Nanobody mutations against venom protein 59.1

A phenylalanine on a loop of venom protein 59.1, from the scorpion Lychas mucronatus, met four CDR2 side chains of the starting nanobody. The binder's framework and CDR3 lay against the target's strands and adjoining loops.

Target sequence: EQECNCDKSCEPVKDCTFGTAMDKCGCCEVCAVGIGHFCGKFFNNAVCAEGLKCAKLGEGADGEALEICLRA

Starting nanobody: EVQLLESGGGEVQPGGSLRLSCAASGFTSDDYVMSWYRQAPGKQREWVSVILPSGIIKYAESVKGRFTISRDNAKNTLYLQMSSLRAEDTAVYYCARHNIWSEDPDALSWGQGTLVTVKP

Predicted starting complex, target first:
């Protein structure tokens, strides 16, 4: 039900071990996550670092995808 | 050679508890996502619980608060403590692992499974 809304201020990012990426809505820069980390809709919309992809390993009972960052 | 061997399944009354074990050879926690899946008759296999190399854990909503995943790196063993079991938890439970350095999301290794039956 939540829609993208870019009306709010972005928090500055710093100390991003795996670099930065734009959030799901393209509103704010966020710290990216690295290889083997949870990503995607069901994990706070976490975005994988450059060179990685958010890959689906499996499906849950209610359609909750298990996604982790793997090499692209 | 890496093998996954589940044990600990059995028949239990509603509200009961079981602890599943998964013995795995020759790996370190740094390289693998470890998980439990289950498959009930006539249904697709579904993930139940996951532990990342970092130690971060996630549970499917249907089992959150009732199941606890853990691992013992010294024994190369993954566990699933199941409590407050219900009839809908009846399934074959599988231990799975995925090498985080693989590009292929379908390259999971699976055990043979262990049957958990919760009596109606």
């Amino acid at each position: 039900e939540q829609e993208c809304n870019c009306d709010k201020s972005c928090e500055p990012v710093k100390d991003c071990t795996f670099g930065t990426a734009m959030d799901k809505c393209g509103c704010c820069e966020v710290c990216a996550v690295g290889i083997g980390h949870f990503c995607g809709k069901f994990f706070n919309n976490a975005v994988c670092a450059e060179g990685l992809k958010c890959a689906k390993l499996g499906e849950g009972a209610d359609g909750e995808a298990l996604e982790i960052c793997l090499r692209a | 050679e890496v093998q996954l061997l589940e044990s600990g399944g059995g028949e239990v009354q509603p509200g009961g508890s079981l602890r599943l074990s998964c013995a795995a050879s020759g790996f370190t926690s740094d390289d693998y996502v470890m998980s439990w899946y289950r498959q009930a008759p006539g249904k697709q296999r579904e993930w139940v619980s996951v532990i990342l190399p970092s130690g971060i854990i996630k549970y499917a909503e249907s089992v959150k608060g009732r199941f606890t995943i853990s691992r013992d790196n010294a024994k190369n063993t993954l566990y699933l403590q199941m409590s407050s079991l219900r009839a809908e938890d009846t399934a074959v439970y599988y231990c799975a692992r995925h090498n985080i350095w693989s590009e292929d999301p379908d390259a999971l290794s699976w055990g043979q499974g262990t049957l958990v039956t919760v009596k109606p």

Nothing was measured experimentally; all structures and binding effects were computational predictions. Numbering runs sequentially along each chain, not by an antibody scheme. Each trial mutated the baseline, the best binder up to that point.

Trial 1 examined Val33 to Ile, His98 to Ile, Glu103 to Thr and Leu108 to Pro, and predicted binding was essentially unaffected. In CDR1, Ile33 settled against the target's Ile68. In CDR3, Ile98 lost the target's Leu70, Thr103 lost a backbone hydrogen bond to its Lys53, and Pro108 made no lasting contact. Gains and losses may have cancelled, and the baseline stayed.

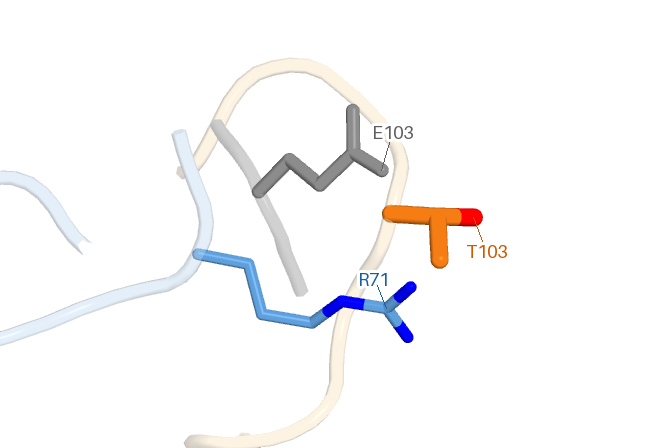
Glu103 to Thr near target Arg71, with the old binder overlaid on the new pose, the old side chain gray, the new one orange and the target blue. The close-ups each come from a single predicted structure, whose polar contacts are dashed; the description keeps to bonds found in a majority of the models.

In trial 2, following Ile57 to Thr, His98 to Phe and Glu103 to Asp, predicted affinity probably decreased. Phe98 kept histidine's contacts with target Leu57 and Leu70, Asp103 kept glutamate's, and position 57 still only grazed target Phe38. The contacts offered no explanation.

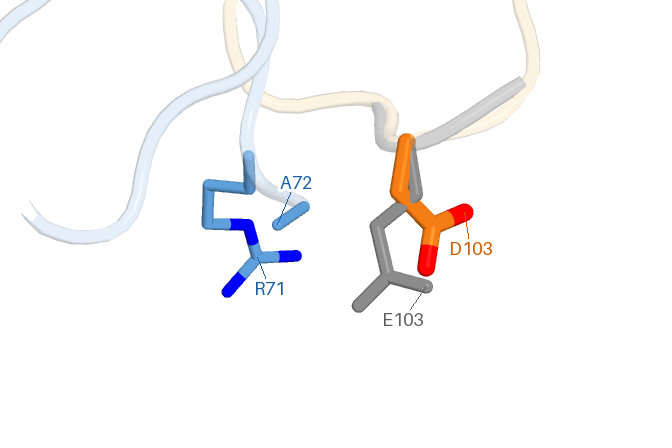
Glu103 to Asp beside target Arg71 and Ala72.

In trial 3, incorporating Leu52 to Thr, Lys58 to Tyr and Glu103 to Asp was predicted to reduce affinity. Tyr58 kept lysine's partners, but the shorter Thr52 no longer reached target His37. Although the framework gained hydrogen bonds, its Trp47 lost packing against target Glu64, and its Glu61 approached that same acid. Poorer packing and charge repulsion were plausible costs.

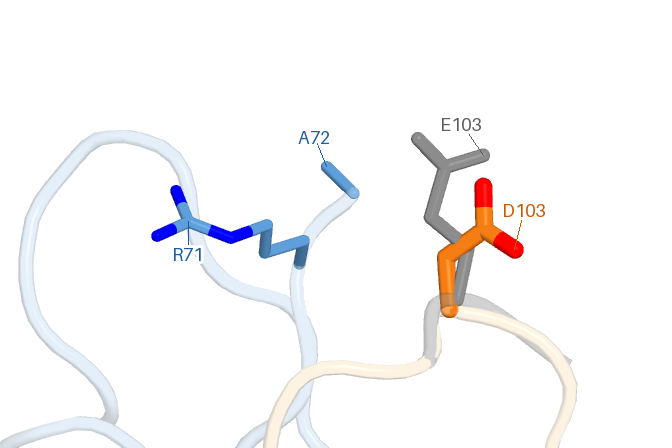
Glu103 to Asp with the target's Arg71 and Ala72.

The set in trial 4, Ser54 to Asp, Glu103 to Asp and Leu108 to Gln, outperformed the baseline in predicted binding. Leu108 had only brushed target Leu57, whereas Gln108 rested on it and hydrogen-bonded to its backbone, as a leucine side chain cannot. The binder's Tyr37 lost its own bond to that backbone, and Asp54 lightly touched target His37. Glutamine may have helped, but its effect was not isolated. All three mutations were carried forward.

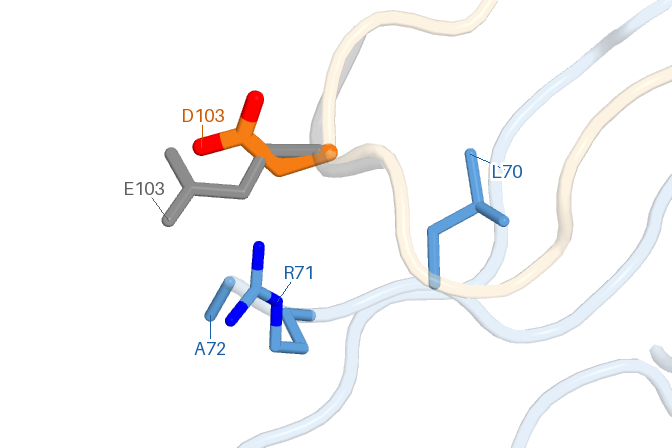
Glu103 to Asp near target Leu70, Arg71 and Ala72.

For trial 5, Val33 to Ile, Lys58 to Gly and His98 to Phe, tighter binding was computed. Glycine gave up the salt bridge to target Glu64 and the bond to target Phe42's backbone that Lys58 made in this baseline. However, the binder's Trp47 now reached target Phe42 and Phe43, perhaps because removing lysine made room, and its Tyr37 recovered the lost hydrogen bond. Ile33 and Phe98 offered more hydrophobic surfaces to target Ile68, Leu57 and Leu70. This design became the baseline.

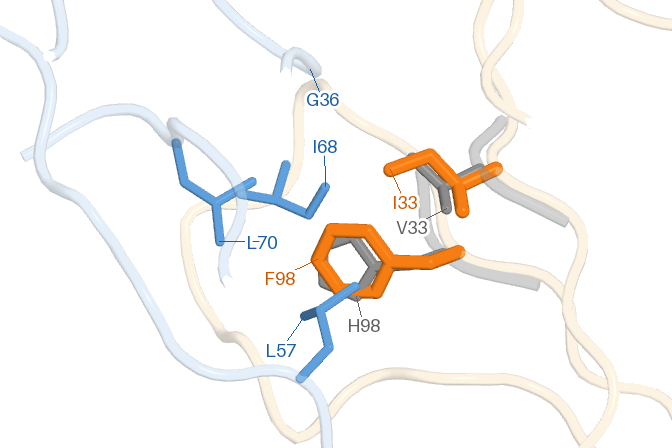
His98 to Phe and Val33 to Ile among target Gly36, Leu57, Ile68 and Leu70.

Trial 6 examined Ile33 to Val, Ile57 to Thr, Ser102 to Asp and Asp103 to Thr, which left modelled binding about the same. Valine loosened the contact with target Ile68, while the binder's Phe98 picked it up. Thr103 kept the backbone bond to target Lys53 and the packing against target Arg71, suggesting that a negative charge was dispensable here. None was kept.

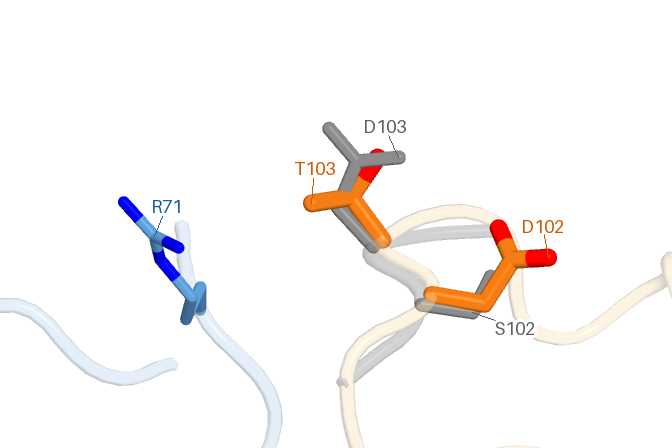
Asp103 to Thr and Ser102 to Asp, shown with target Arg71.

In trial 7, after Ile57 to Thr, Ser102 to Asp and Asp106 to Ser, predicted affinity decreased. These positions touched the target faintly or not at all, before and after. The cost may have been indirect, since the binder's Trp47 lost target Phe42 and Phe43, and its Pro105 lost target Ala55.

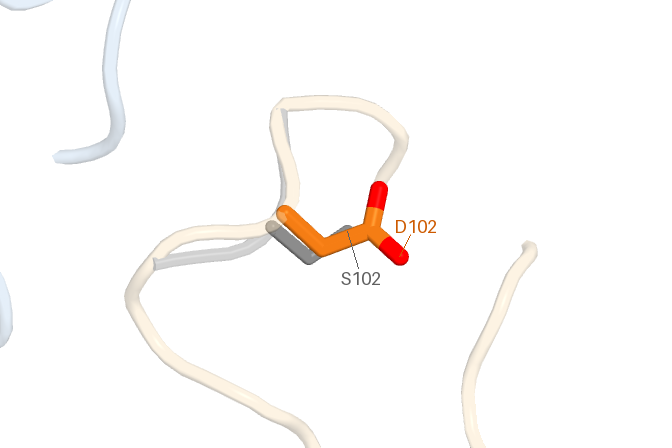
Ser102 to Asp, with no target residue close enough to draw.

In trial 8, introducing Leu52 to Tyr, Ile100 to Phe, Ser102 to Val and Gln108 to Val was predicted to reduce affinity sharply. No reliable pose emerged, so the new contacts were unknown. Aromatic rings may have crowded the target's Gly36, His37 and Phe38, where Leu52 and Ile100 had fitted, and valine's side chain could not replace glutamine's hydrogen bond.

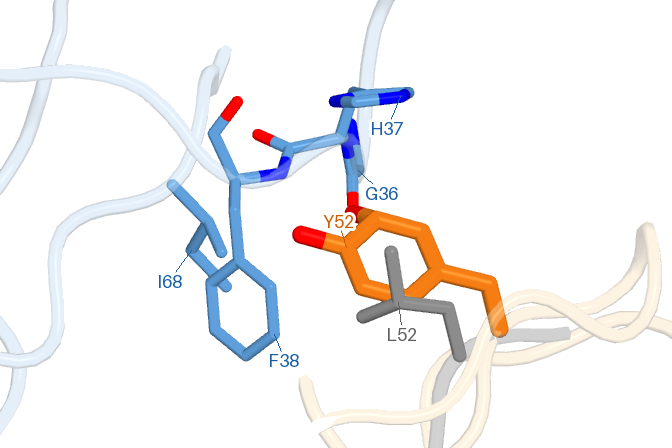
Leu52 to Tyr with target Gly36, His37, Phe38 and Ile68.

The set in trial 9, Ile33 to Ser, Leu52 to Phe and Trp101 to Tyr, fell far below the baseline in predicted binding. The binder could not be placed with confidence. Ile33 and Trp101 had covered target Ile68 and Ile35 respectively, so smaller, more polar replacements may have weakened that packing. A ring at position 52 was again a possible obstacle.

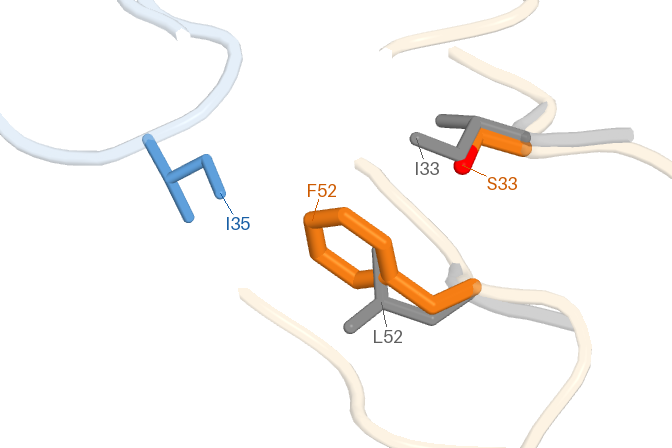
Leu52 to Phe and Ile33 to Ser with target Ile35, the old binder overlaid on the new pose.

For trial 10, Val50 to Phe, Asp54 to Leu and Asp103 to Glu, much weaker binding was computed, with an uncertain pose. Val50 had sat against target Phe38 and Leu66, where phenylalanine may have been too large. Glu103 had been accommodated in the starting design, but harm from replacing the acid near target His37 with leucine could not be excluded.

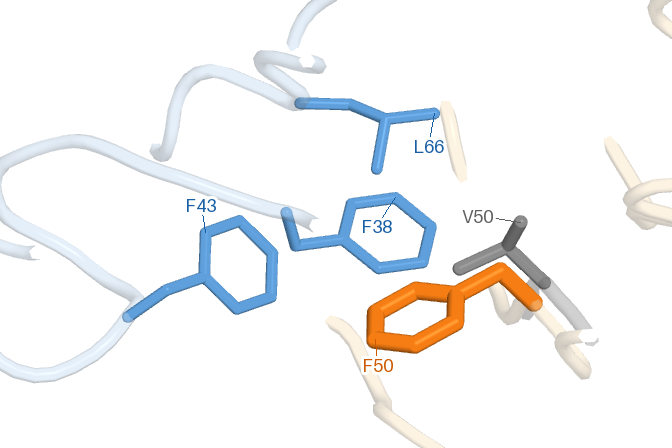
Val50 to Phe among target Phe38, Phe43 and Leu66.

Trial 11 examined Thr28 to Ile, Ile33 to Val and Gln108 to Pro, and predicted binding was little changed. Position 28 stayed off the interface, and Val33 still met target Ile68. Pro108 lost the bond to target Leu57, and the binder's Asp103 lost its bond to target Lys53. New packing by binder Ile100 on target Ile35 and binder Trp101 on target Arg71 may have compensated. The baseline stood.

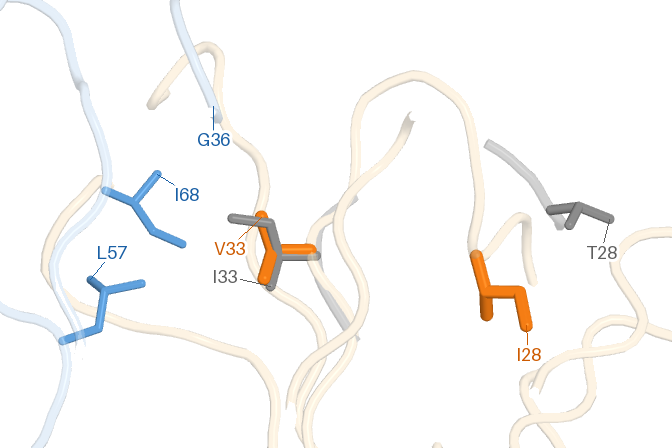
Ile33 to Val and Thr28 to Ile, shown with target Gly36, Leu57 and Ile68.

In trial 12, following Ile56 to Ser, Ile57 to Thr and Gly58 to Lys, expected affinity decreased. The small, polar Ser56 surrendered most of isoleucine's contact with target Phe38. Lys58 lay against target Phe38 and Phe43, but the binder's Trp47 lost target Phe42 and Gly58, consistent with lysine hindering the tryptophan.

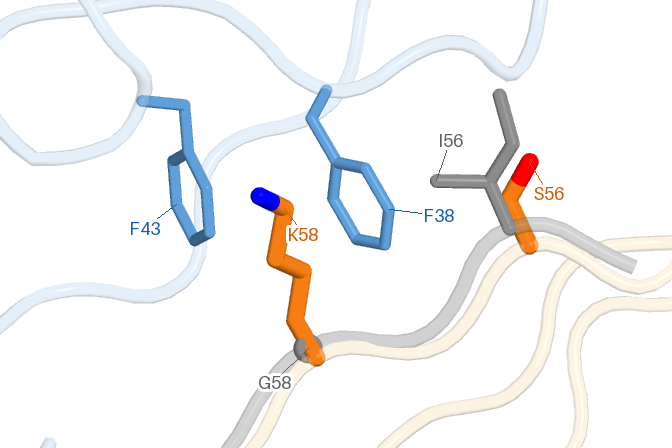
Gly58 to Lys and Ile56 to Ser beside target Phe38 and Phe43.

In trial 13, incorporating Ile33 to Val, Gly58 to Lys and Gln108 to Leu lowered predicted affinity. All three restored starting residues. Val33 lost target Ile68, and Leu108 lacked the bond to target Leu57. With lysine back, the binder's Trp47 again parted from target Phe42 and Gly58, and also from Phe43.

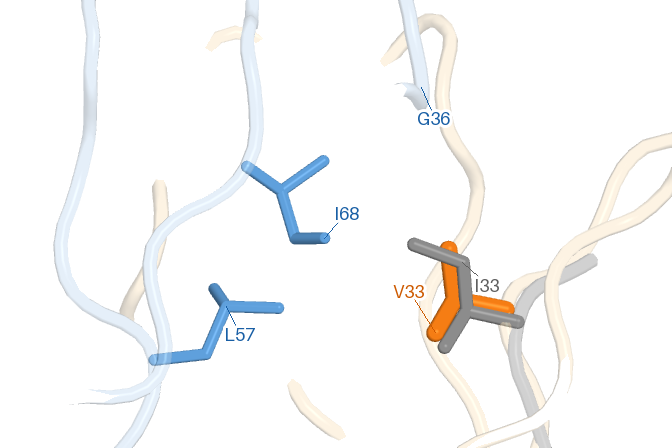
Ile33 to Val near target Gly36, Leu57 and Ile68.

The set in trial 14, Thr28 to Ile, Ile57 to Thr, Ser102 to Asp and Ala107 to Asp, surpassed the baseline in predicted binding and was kept. Thr57 and Asp102 only skimmed the target, as their predecessors had, and the other two made no stable contact. Elsewhere, binder Ile33 gained target Leu57 and binder Ile100 gained target Ile35, while binder Trp47 lost some contacts. Only Asp107 was untried before, but it was not isolated, and the contacts did not clearly explain the gain.

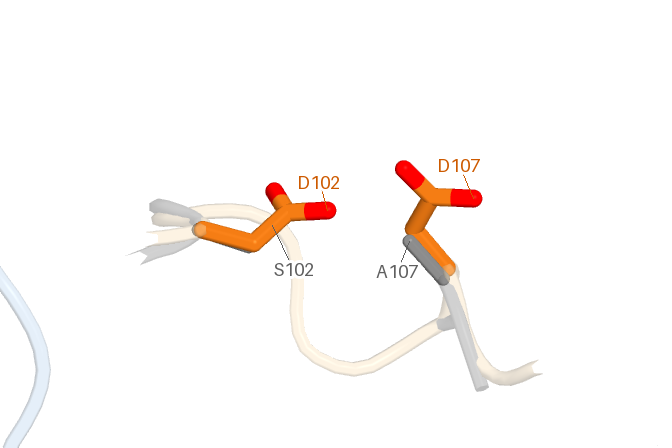
Ser102 to Asp and Ala107 to Asp, with no target residue near enough to show.

Trial 14 gave the best design overall, combining its mutations with those of trials 4 and 5. It was predicted to bind far better than the start, with moderate confidence in the modelled interface.

Final nanobody: EVQLLESGGGEVQPGGSLRLSCAASGFISDDYIMSWYRQAPGKQREWVSVILPDGITGYAESVKGRFTISRDNAKNTLYLQMSSLRAEDTAVYYCARFNIWDDDPDDQSWGQGTLVTVKP

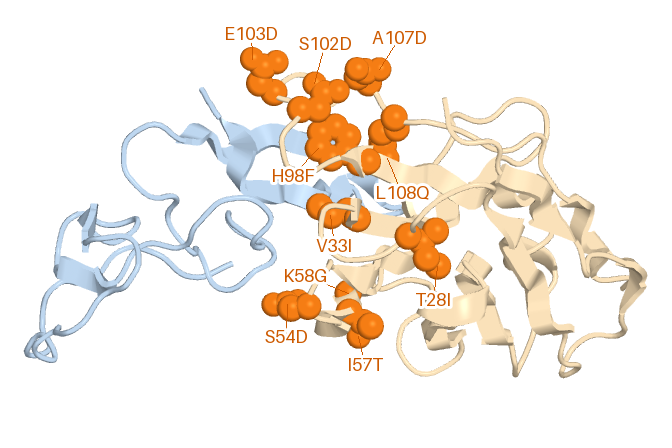
The final complex, with the target pale blue, the binder pale orange and side chains that differ from the start as orange spheres.

The predictions favored hydrophobic cover for this target: aliphatic Val50, Leu52 and Ile56 around its Phe38, Ile33 and Phe98 over its Leu57, Ile68 and Leu70, and Ile100 and Trp101 against its Ile35. In the binder, they favored glycine at 58, apparently leaving room for Trp47 to reach target Phe42. Hydrogen bonds completed the interface, from binder Tyr37 and Gln108 to the backbone of target Leu57, and from the backbones of binder Trp47 and Asp103 to target Glu59 and Lys53. The predictions disfavored binders with aromatic rings at 50 or 52, serine at 33 or 56, or lysine restored at 58, although each was tested only alongside other mutations.